# An antibody Fv against a bacterial cupin

The target is a bacterial cupin type-2 domain-containing protein: MPTESTDDYDHLYVTEERRTLAEAPGLRVRILGLSQSQNVPWHTHSEITDTFFCMEGPMEIHMLEPKEAVLLQPGGSYSVEPQRPHFVQGETGGACRFMVVQGVGTYDYLPLKP

The starting Fv, numbered sequentially along each chain: VH: QVQLQESGPGLVKPSETLSLTCTVSGGSSISRGVSAGWIRQPPGKGLEWIGSIKSDGTTNYNPSLKSRVTISVDTSKNQFSLKMNSMTAADTAVYYCARGSVIITIGRGPIRNYFFDYWGQGTLVTVSS VL: QSALTQPPSVSGAPGQRVAISCTGSSANIGAGRAVHWYQQLPRTAPKLLIYGNRIRESGVPDRFSGSQSGTSASLVITGLQPEDEADYFCQSLDSNGRVMVFGTGTKVTVL

Backbone model:
Amino acid sequence: MPTESTDDYDHLYVTEERRTLAEAPGLRVRILGLSQSQNVPWHTHSEITDTFFCMEGPMEIHMLEPKEAVLLQPGGSYSVEPQRPHFVQGETGGACRFMVVQGVGTYDYLPLKP
Amino acid sequence: QVQLQESGPGLVKPSETLSLTCTVSGGSSISRGVSAGWIRQPPGKGLEWIGSIKSDGTTNYNPSLKSRVTISVDTSKNQFSLKMNSMTAADTAVYYCARGSVIITIGRGPIRNYFFDYWGQGTLVTVSS
Amino acid sequence: QSALTQPPSVSGAPGQRVAISCTGSSANIGAGRAVHWYQQLPRTAPKLLIYGNRIRESGVPDRFSGSQSGTSASLVITGLQPEDEADYFCQSLDSNGRVMVFGTGTKVTVL
């Protein structure tokens, strides 16, 4: 049986670059590039942790429950636990490029409505 | 959304203790790690931080006020409280409660930077002789 | 006492650019403590404008921008409008990260 595709969610937001470096059941490693004004909209994941590694930035990770913000410099990393709402963009809505390690667990992307 | 409301007396006699309560409503719960601070502003003057408290009860106070200030939290009521002893006319001010928030800058190592993302309307406290 | 120093007042005509400095020291801003900015309209509570030196709070127009260099930070308002007439305060932490310090405040007057 073919494994479940994790690409069903890619249409929900626009990126300048989206490359899958590695993928296995329960784990996915991608590089995302965001140009000016692009972002990863507010969302949660039911099972996986998002681990961000800033390659070019700085980049902002905004979270709720509780409200917190992280500013990652190039070379910095930060993990967002499952079910925690988060939003990602370059500093002040500028460009950024990061690697994200998504796992371990079944990937989903659950948008929040503001 | 988030609402903060100060409550307490508007008039305090010299040498008595000020007691204020701040109730947090509208989405955020103190039990989820939200912190708060108390800030005052004498009429026509600037802002002075009094102190802050996290949901776990950890406090930090303005060193110039520390000897007479106690800030506490009641997570079951979603409330923060301020007590300030030995009030004088110089303590006449608008007293604000504000919700604390943090931005963590990560490069060489994490630096936590605290600020106040939402403020109550403030309550004027007059110390009248 | 590690106050953050701001000019007492600045002014500009509508449409102009004004800048407000927030001067600290090597022990706070110069040690990597971020600067946050609040707007206080007459007879109202302060409102967060900018946090983390440069990040605008939701709903704040992009004509407000912040920056930091060395031991100082700056708030810039471009396209100055009459509703921008207010007091502006910067805020940061001391070097140990435990004491909140507000700037001395700046009144912006729109001519």

All structures and binding effects here are computed predictions, not experimental measurements.

## CDR-H1 and the VL loops

Problem: VH R32, in CDR-H1, only grazes target E65 and P66. What does R32→N do?

Solution: Predicted affinity is about the same, so the starting design remains the current lead. N32 has no lasting contact. Elsewhere, VH R112 gains a salt bridge to target E68, and VL Y51 loses its hydrogen bond to target H62. The arginine at 32 seems to contribute little.

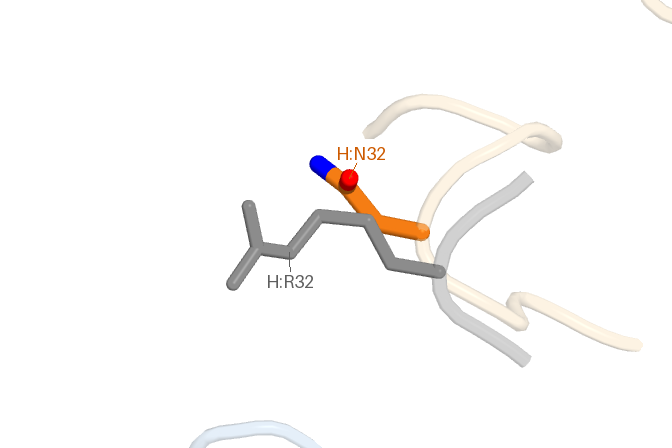
VH R32→N, with the old binder laid onto the new pose and no target residue near enough to draw; close-ups show old side chains in gray, new ones in orange and target residues in blue. Dashes in these pictures mark polar contacts in a single prediction; the discussion ignores those that don't recur across predictions.

Problem: VL N96, in CDR-L3, makes no steady contact with the target. Does N96→S matter?

Solution: The variant scores level with the current lead and is set aside. Serine makes no steady contact either, which probably explains the indifference.

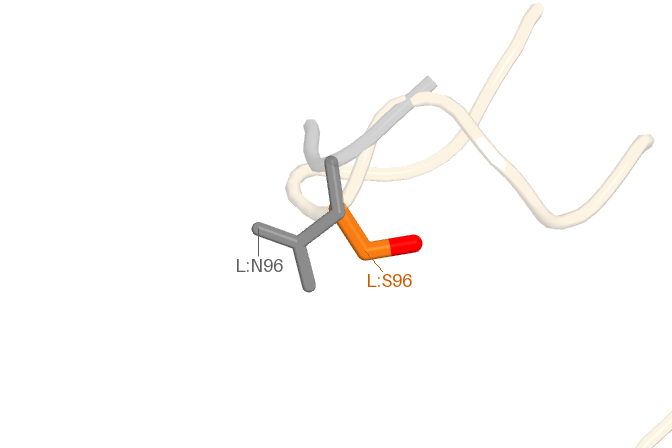
VL N96→S, with no target residue in range.

Problem: VL I55, in CDR-L2, rests against target E60. How does I55→H fare beside this acid?

Solution: It is expected to be a much weaker binder. H55 hydrogen-bonds to E60 and touches both E60 and target E91, while the VL Y51 bond to target H62 disappears. That bond also vanished harmlessly with R32→N, so it is a poor explanation. Perhaps burying a polar ring costs more than its new hydrogen bond repays.

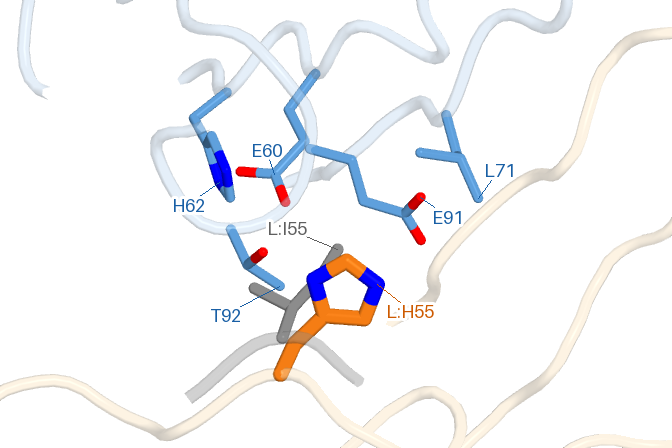
VL I55→H with target E60, H62, L71, E91 and T92.

## CDR-H3 and the target strand

Problem: In CDR-H3, VH I103 lies against target A69. VH I106 nestles against target V70, L72 and Y78, and its backbone hydrogen-bonds to L71 and Q73. What follows from I103→V/I106→M?

Solution: The pair is predicted to destabilize the complex. V103 touches A69 and L71, but M106 keeps only L72 and loses the backbone bonds. VH I104 and T105 pick up target Y78 and L71, and VH R112 pairs with E68. Meanwhile, VH D117 and VL E57 lose their salt bridges to target K67, and VL Y51 releases H62. The loop seems to shift its grip, though neither change can be blamed alone.

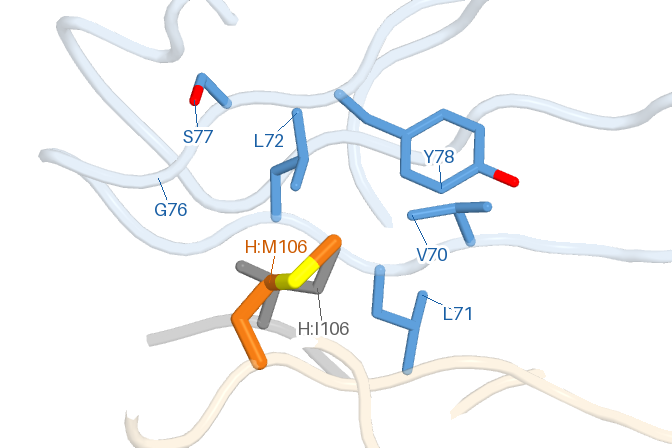
VH I106→M with target V70, L72, Y78 and their neighbors.

Problem: VH N113, later in CDR-H3, has no persistent target contact. What happens when N113→D adds a negative charge?

Solution: Predicted affinity is higher, and this variant becomes the current lead. D113 also stays clear of the target, and the VL Y51 bond to target H62 is lost, so the contacts do not explain the gain. An effect on loop shape is possible.

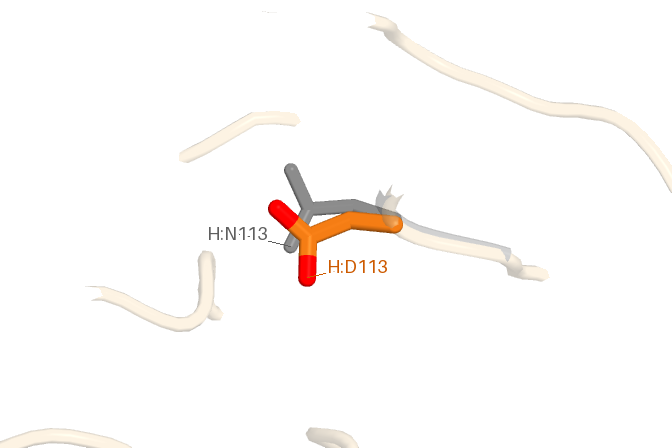
VH N113→D, with no target residue close enough to show.

Problem: VH I103 touches target A69, and the backbone of VH I104 hydrogen-bonds to target A69 and L71. What is the effect of I103→Q/I104→M?

Solution: The variant scores far below the current lead, and no reliable binding pose emerges. Isoleucine branches at its β-carbon and favors extended strands, so replacing two in a row may undermine pairing with the target strand. Their separate effects are unknown.

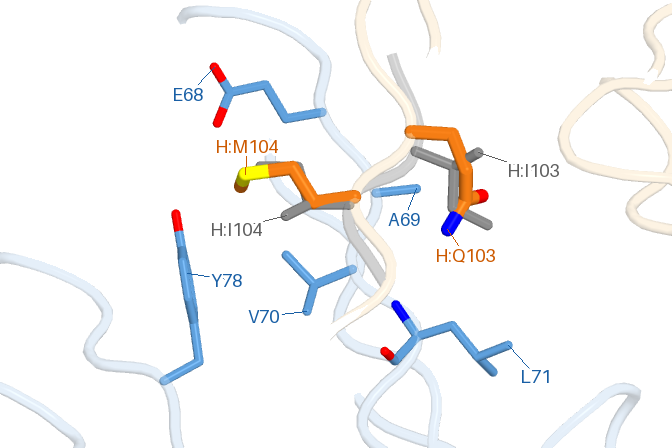
VH I103→Q/I104→M with target E68, A69, V70, L71 and Y78.

Problem: VH G107 skims target Q73 and G76. What comes of giving it a side chain with G107→N?

Solution: Predicted affinity hardly moves, and glycine stays. N107 settles against Q73, suggesting that there is room here but little to earn from this contact.

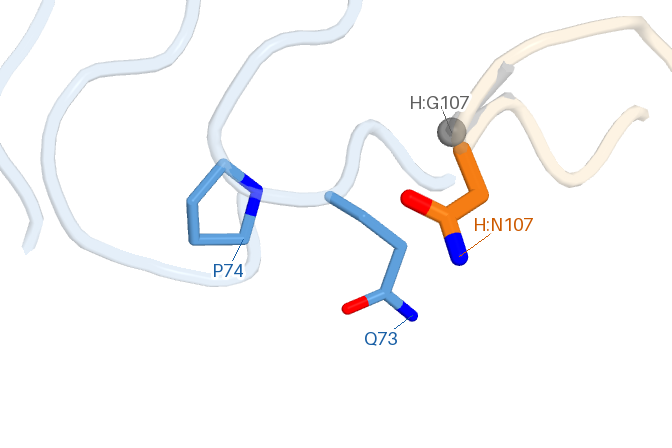
VH G107→N with target Q73 and P74.

Problem: VH I106 sits against target V70, L72 and Y78, with backbone bonds to L71 and Q73. How does its isomer compare in I106→L?

Solution: The change is expected to reduce affinity sharply. Yet leucine keeps all those contacts, and VL Y51 even regains its bond to target H62. The contacts offer no explanation. Moving the branch off the β-carbon may spoil the detailed fit or the preference for a strand.

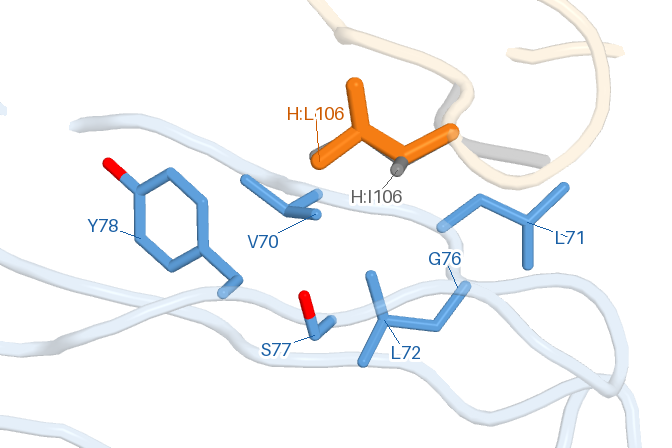
VH I106→L with target V70, L72, Y78 and adjacent residues.

Problem: VH G33, in CDR-H1, has no steady contact, while VH I106 holds the same hydrophobic patch. What about G33→S/I106→Y?

Solution: This is expected to be a weaker binder. Y106 retains the isoleucine's contacts, and S33 brushes target P66. VH V34 now meets target P66 and E68, and VH S101 hydrogen-bonds to the target K67 backbone. The changes are not separated, but every replacement of I106 so far has come with a loss, making tyrosine the likelier cause.

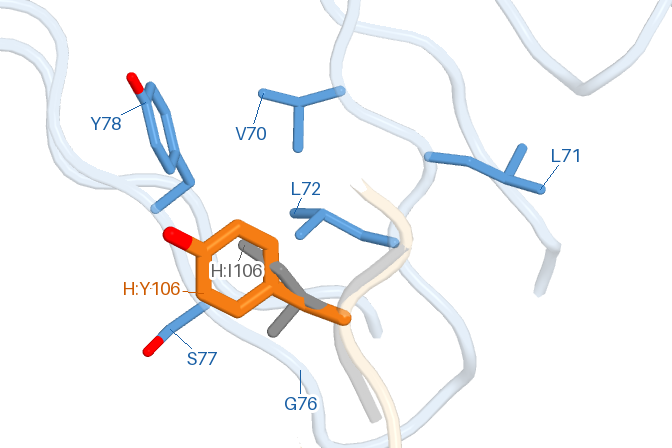
VH I106→Y with target V70, L72, Y78 and the surrounding residues.

## Around target K67 and the edges of the interface

Problem: VH S101, in CDR-H3, lightly touches target K67, and VL R54, in CDR-L2, forms a salt bridge with target E91. Where does VH S101→K/VL R54→G lead?

Solution: Predicted affinity is far lower, and the Fv has no dependable pose. One change puts a positive charge near a target lysine, and the other removes the partner of a target glutamate. Either or both could be responsible.

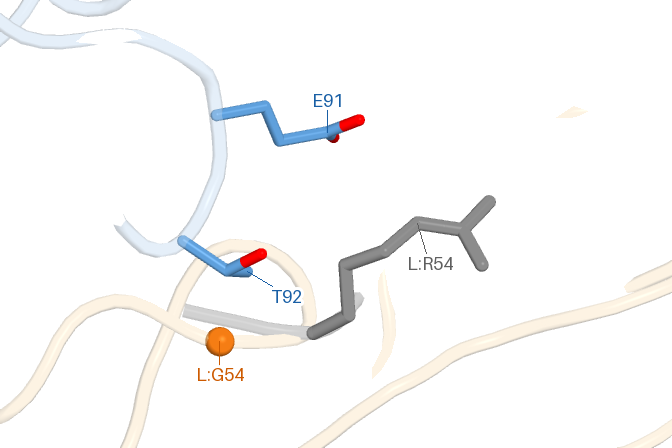
VL R54→G with target E91 and T92.

Problem: VH T105, between two CDR-H3 isoleucines, makes only glancing contact with target L71 and Q73. What does T105→A do?

Solution: It scores below the current lead. Alanine keeps just a faint contact with L71. Threonine is also β-branched, so it may matter more for holding the strand extended than for touching the target.

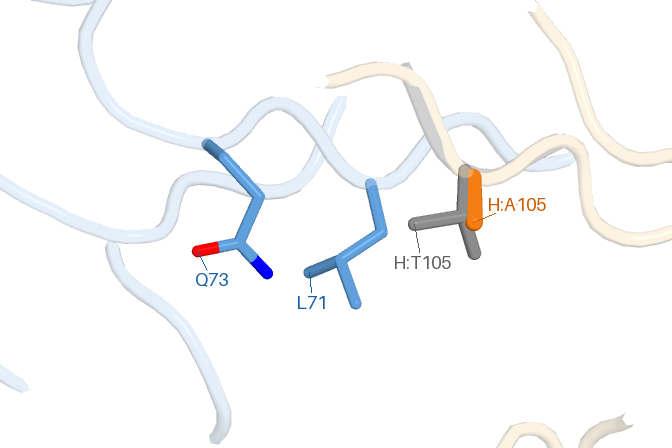
VH T105→A with target L71 and Q73.

Problem: In the current lead, the framework residue VL Y51 just reaches target H62 and A69. How is Y51→K received?

Solution: The change is predicted to destabilize the complex. K51 lies close to target K67, and repulsion between the lysines plausibly outweighs a hydrogen bond gained between VH S101 and the K67 backbone.

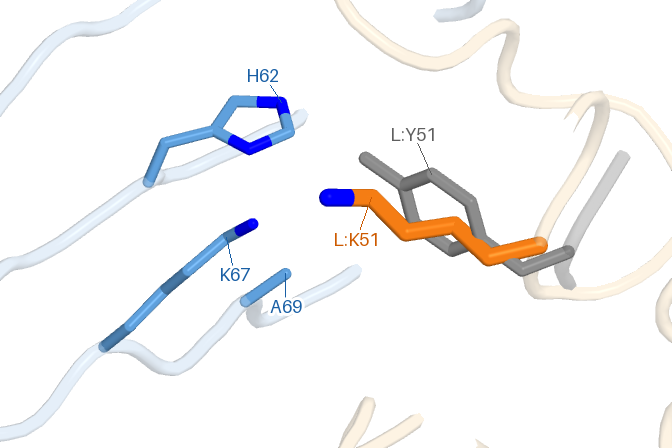
VL Y51→K with target H62, K67 and A69.

Problem: VH R32 now leans on target E65, and VH G33 still has no steady partner. What results from R32→N/G33→F?

Solution: The pair is expected to enhance affinity and is carried forward with D113 as the current lead. N32 grazes target P66, and F33 makes no lasting contact. However, VH V34 gains target P66 and E68, and VH S101 bonds to the K67 backbone.

These same contacts appeared with G33→S/I106→Y, so replacing the flexible glycine may reposition CDR-H1. R32→N alone was neutral in the starting design, but G33→F is never tested alone, so the credit belongs to the pair.

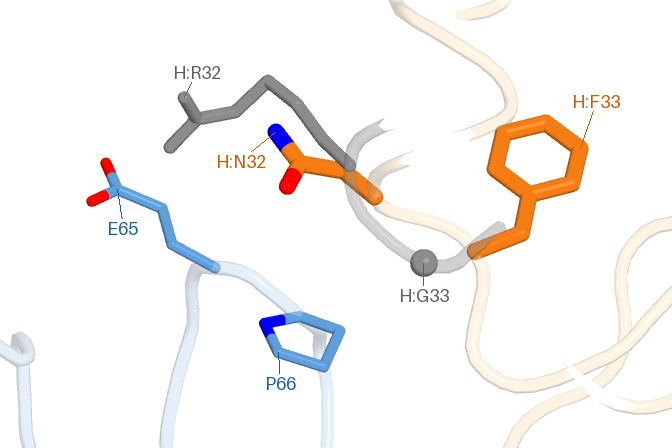
VH R32→N/G33→F with target E65 and P66.

Problem: VH P110, in CDR-H3, has no regular contact with the target. What does P110→E bring?

Solution: The variant is expected to be a stronger binder and takes over as the current lead. E110 makes no steady contact either, leaving the gain unexplained. Removing proline's constraint, or adding an acid to an arginine-rich loop, might favor the bound shape.

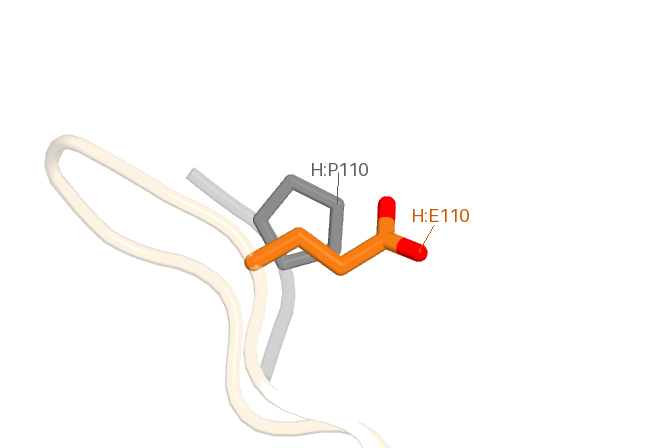
VH P110→E, with no target residue near enough to appear.

Problem: VH D117, near the end of CDR-H3, forms a salt bridge with target K67. How does D117→K compare?

Solution: Predicted affinity is lower, so aspartate stays. K117 presses against K67, replacing attraction with likely repulsion. VH R99 no longer sits near K67, but any relief from that appears insufficient.

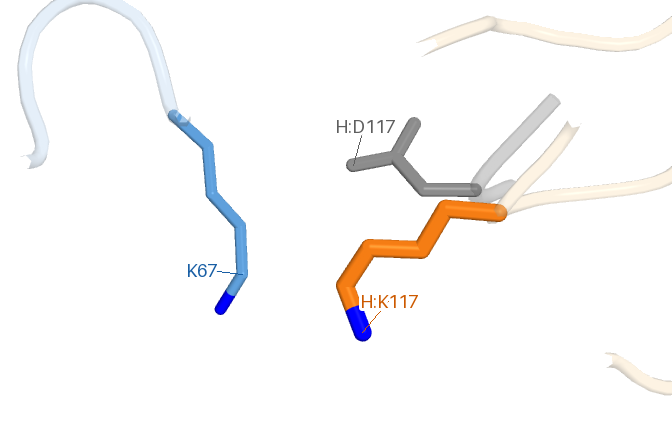
VH D117→K with target K67.

## What this target wants

The best design carries VH R32→N/G33→F/P110→E/N113→D. It scores far above the start, with a confidently predicted interface.

Its sequence: VH: QVQLQESGPGLVKPSETLSLTCTVSGGSSISNFVSAGWIRQPPGKGLEWIGSIKSDGTTNYNPSLKSRVTISVDTSKNQFSLKMNSMTAADTAVYYCARGSVIITIGRGEIRDYFFDYWGQGTLVTVSS VL: QSALTQPPSVSGAPGQRVAISCTGSSANIGAGRAVHWYQQLPRTAPKLLIYGNRIRESGVPDRFSGSQSGTSASLVITGLQPEDEADYFCQSLDSNGRVMVFGTGTKVTVL

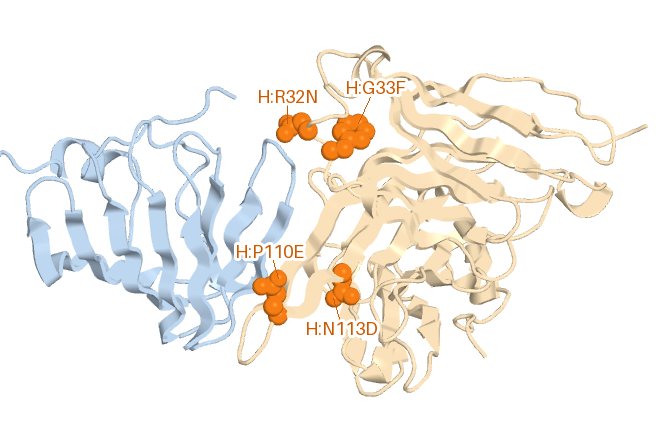
The final complex, with the target in pale blue, the binder in pale orange and side chains that differ from the start as orange spheres.

The predictions favor a CDR-H3 that pairs with the target strand, with the backbones of VH V102, I104 and I106 bonding to target A69, L71 and Q73. They favor β-branched side chains from VH 103 to 106, particularly isoleucine at 106 against target V70, L72 and Y78.

Target K67 is best met by acids, VH D117 and VL E57, with VH S101 bonding to its backbone. Nearby, VH V34 covers target P66 and E68. On the VL side, the predictions prefer I55 against target E60 and Y51 beside H62, although the Y51 hydrogen bond does not track the outcomes.

The favored changes, VH N32 with F33 and acids at VH 110 and 113, make little direct contact and probably act indirectly. The predictions advise against adding lysines near target K67, placing histidine at VL 55, or assuming that leucine can stand in for isoleucine at VH 106.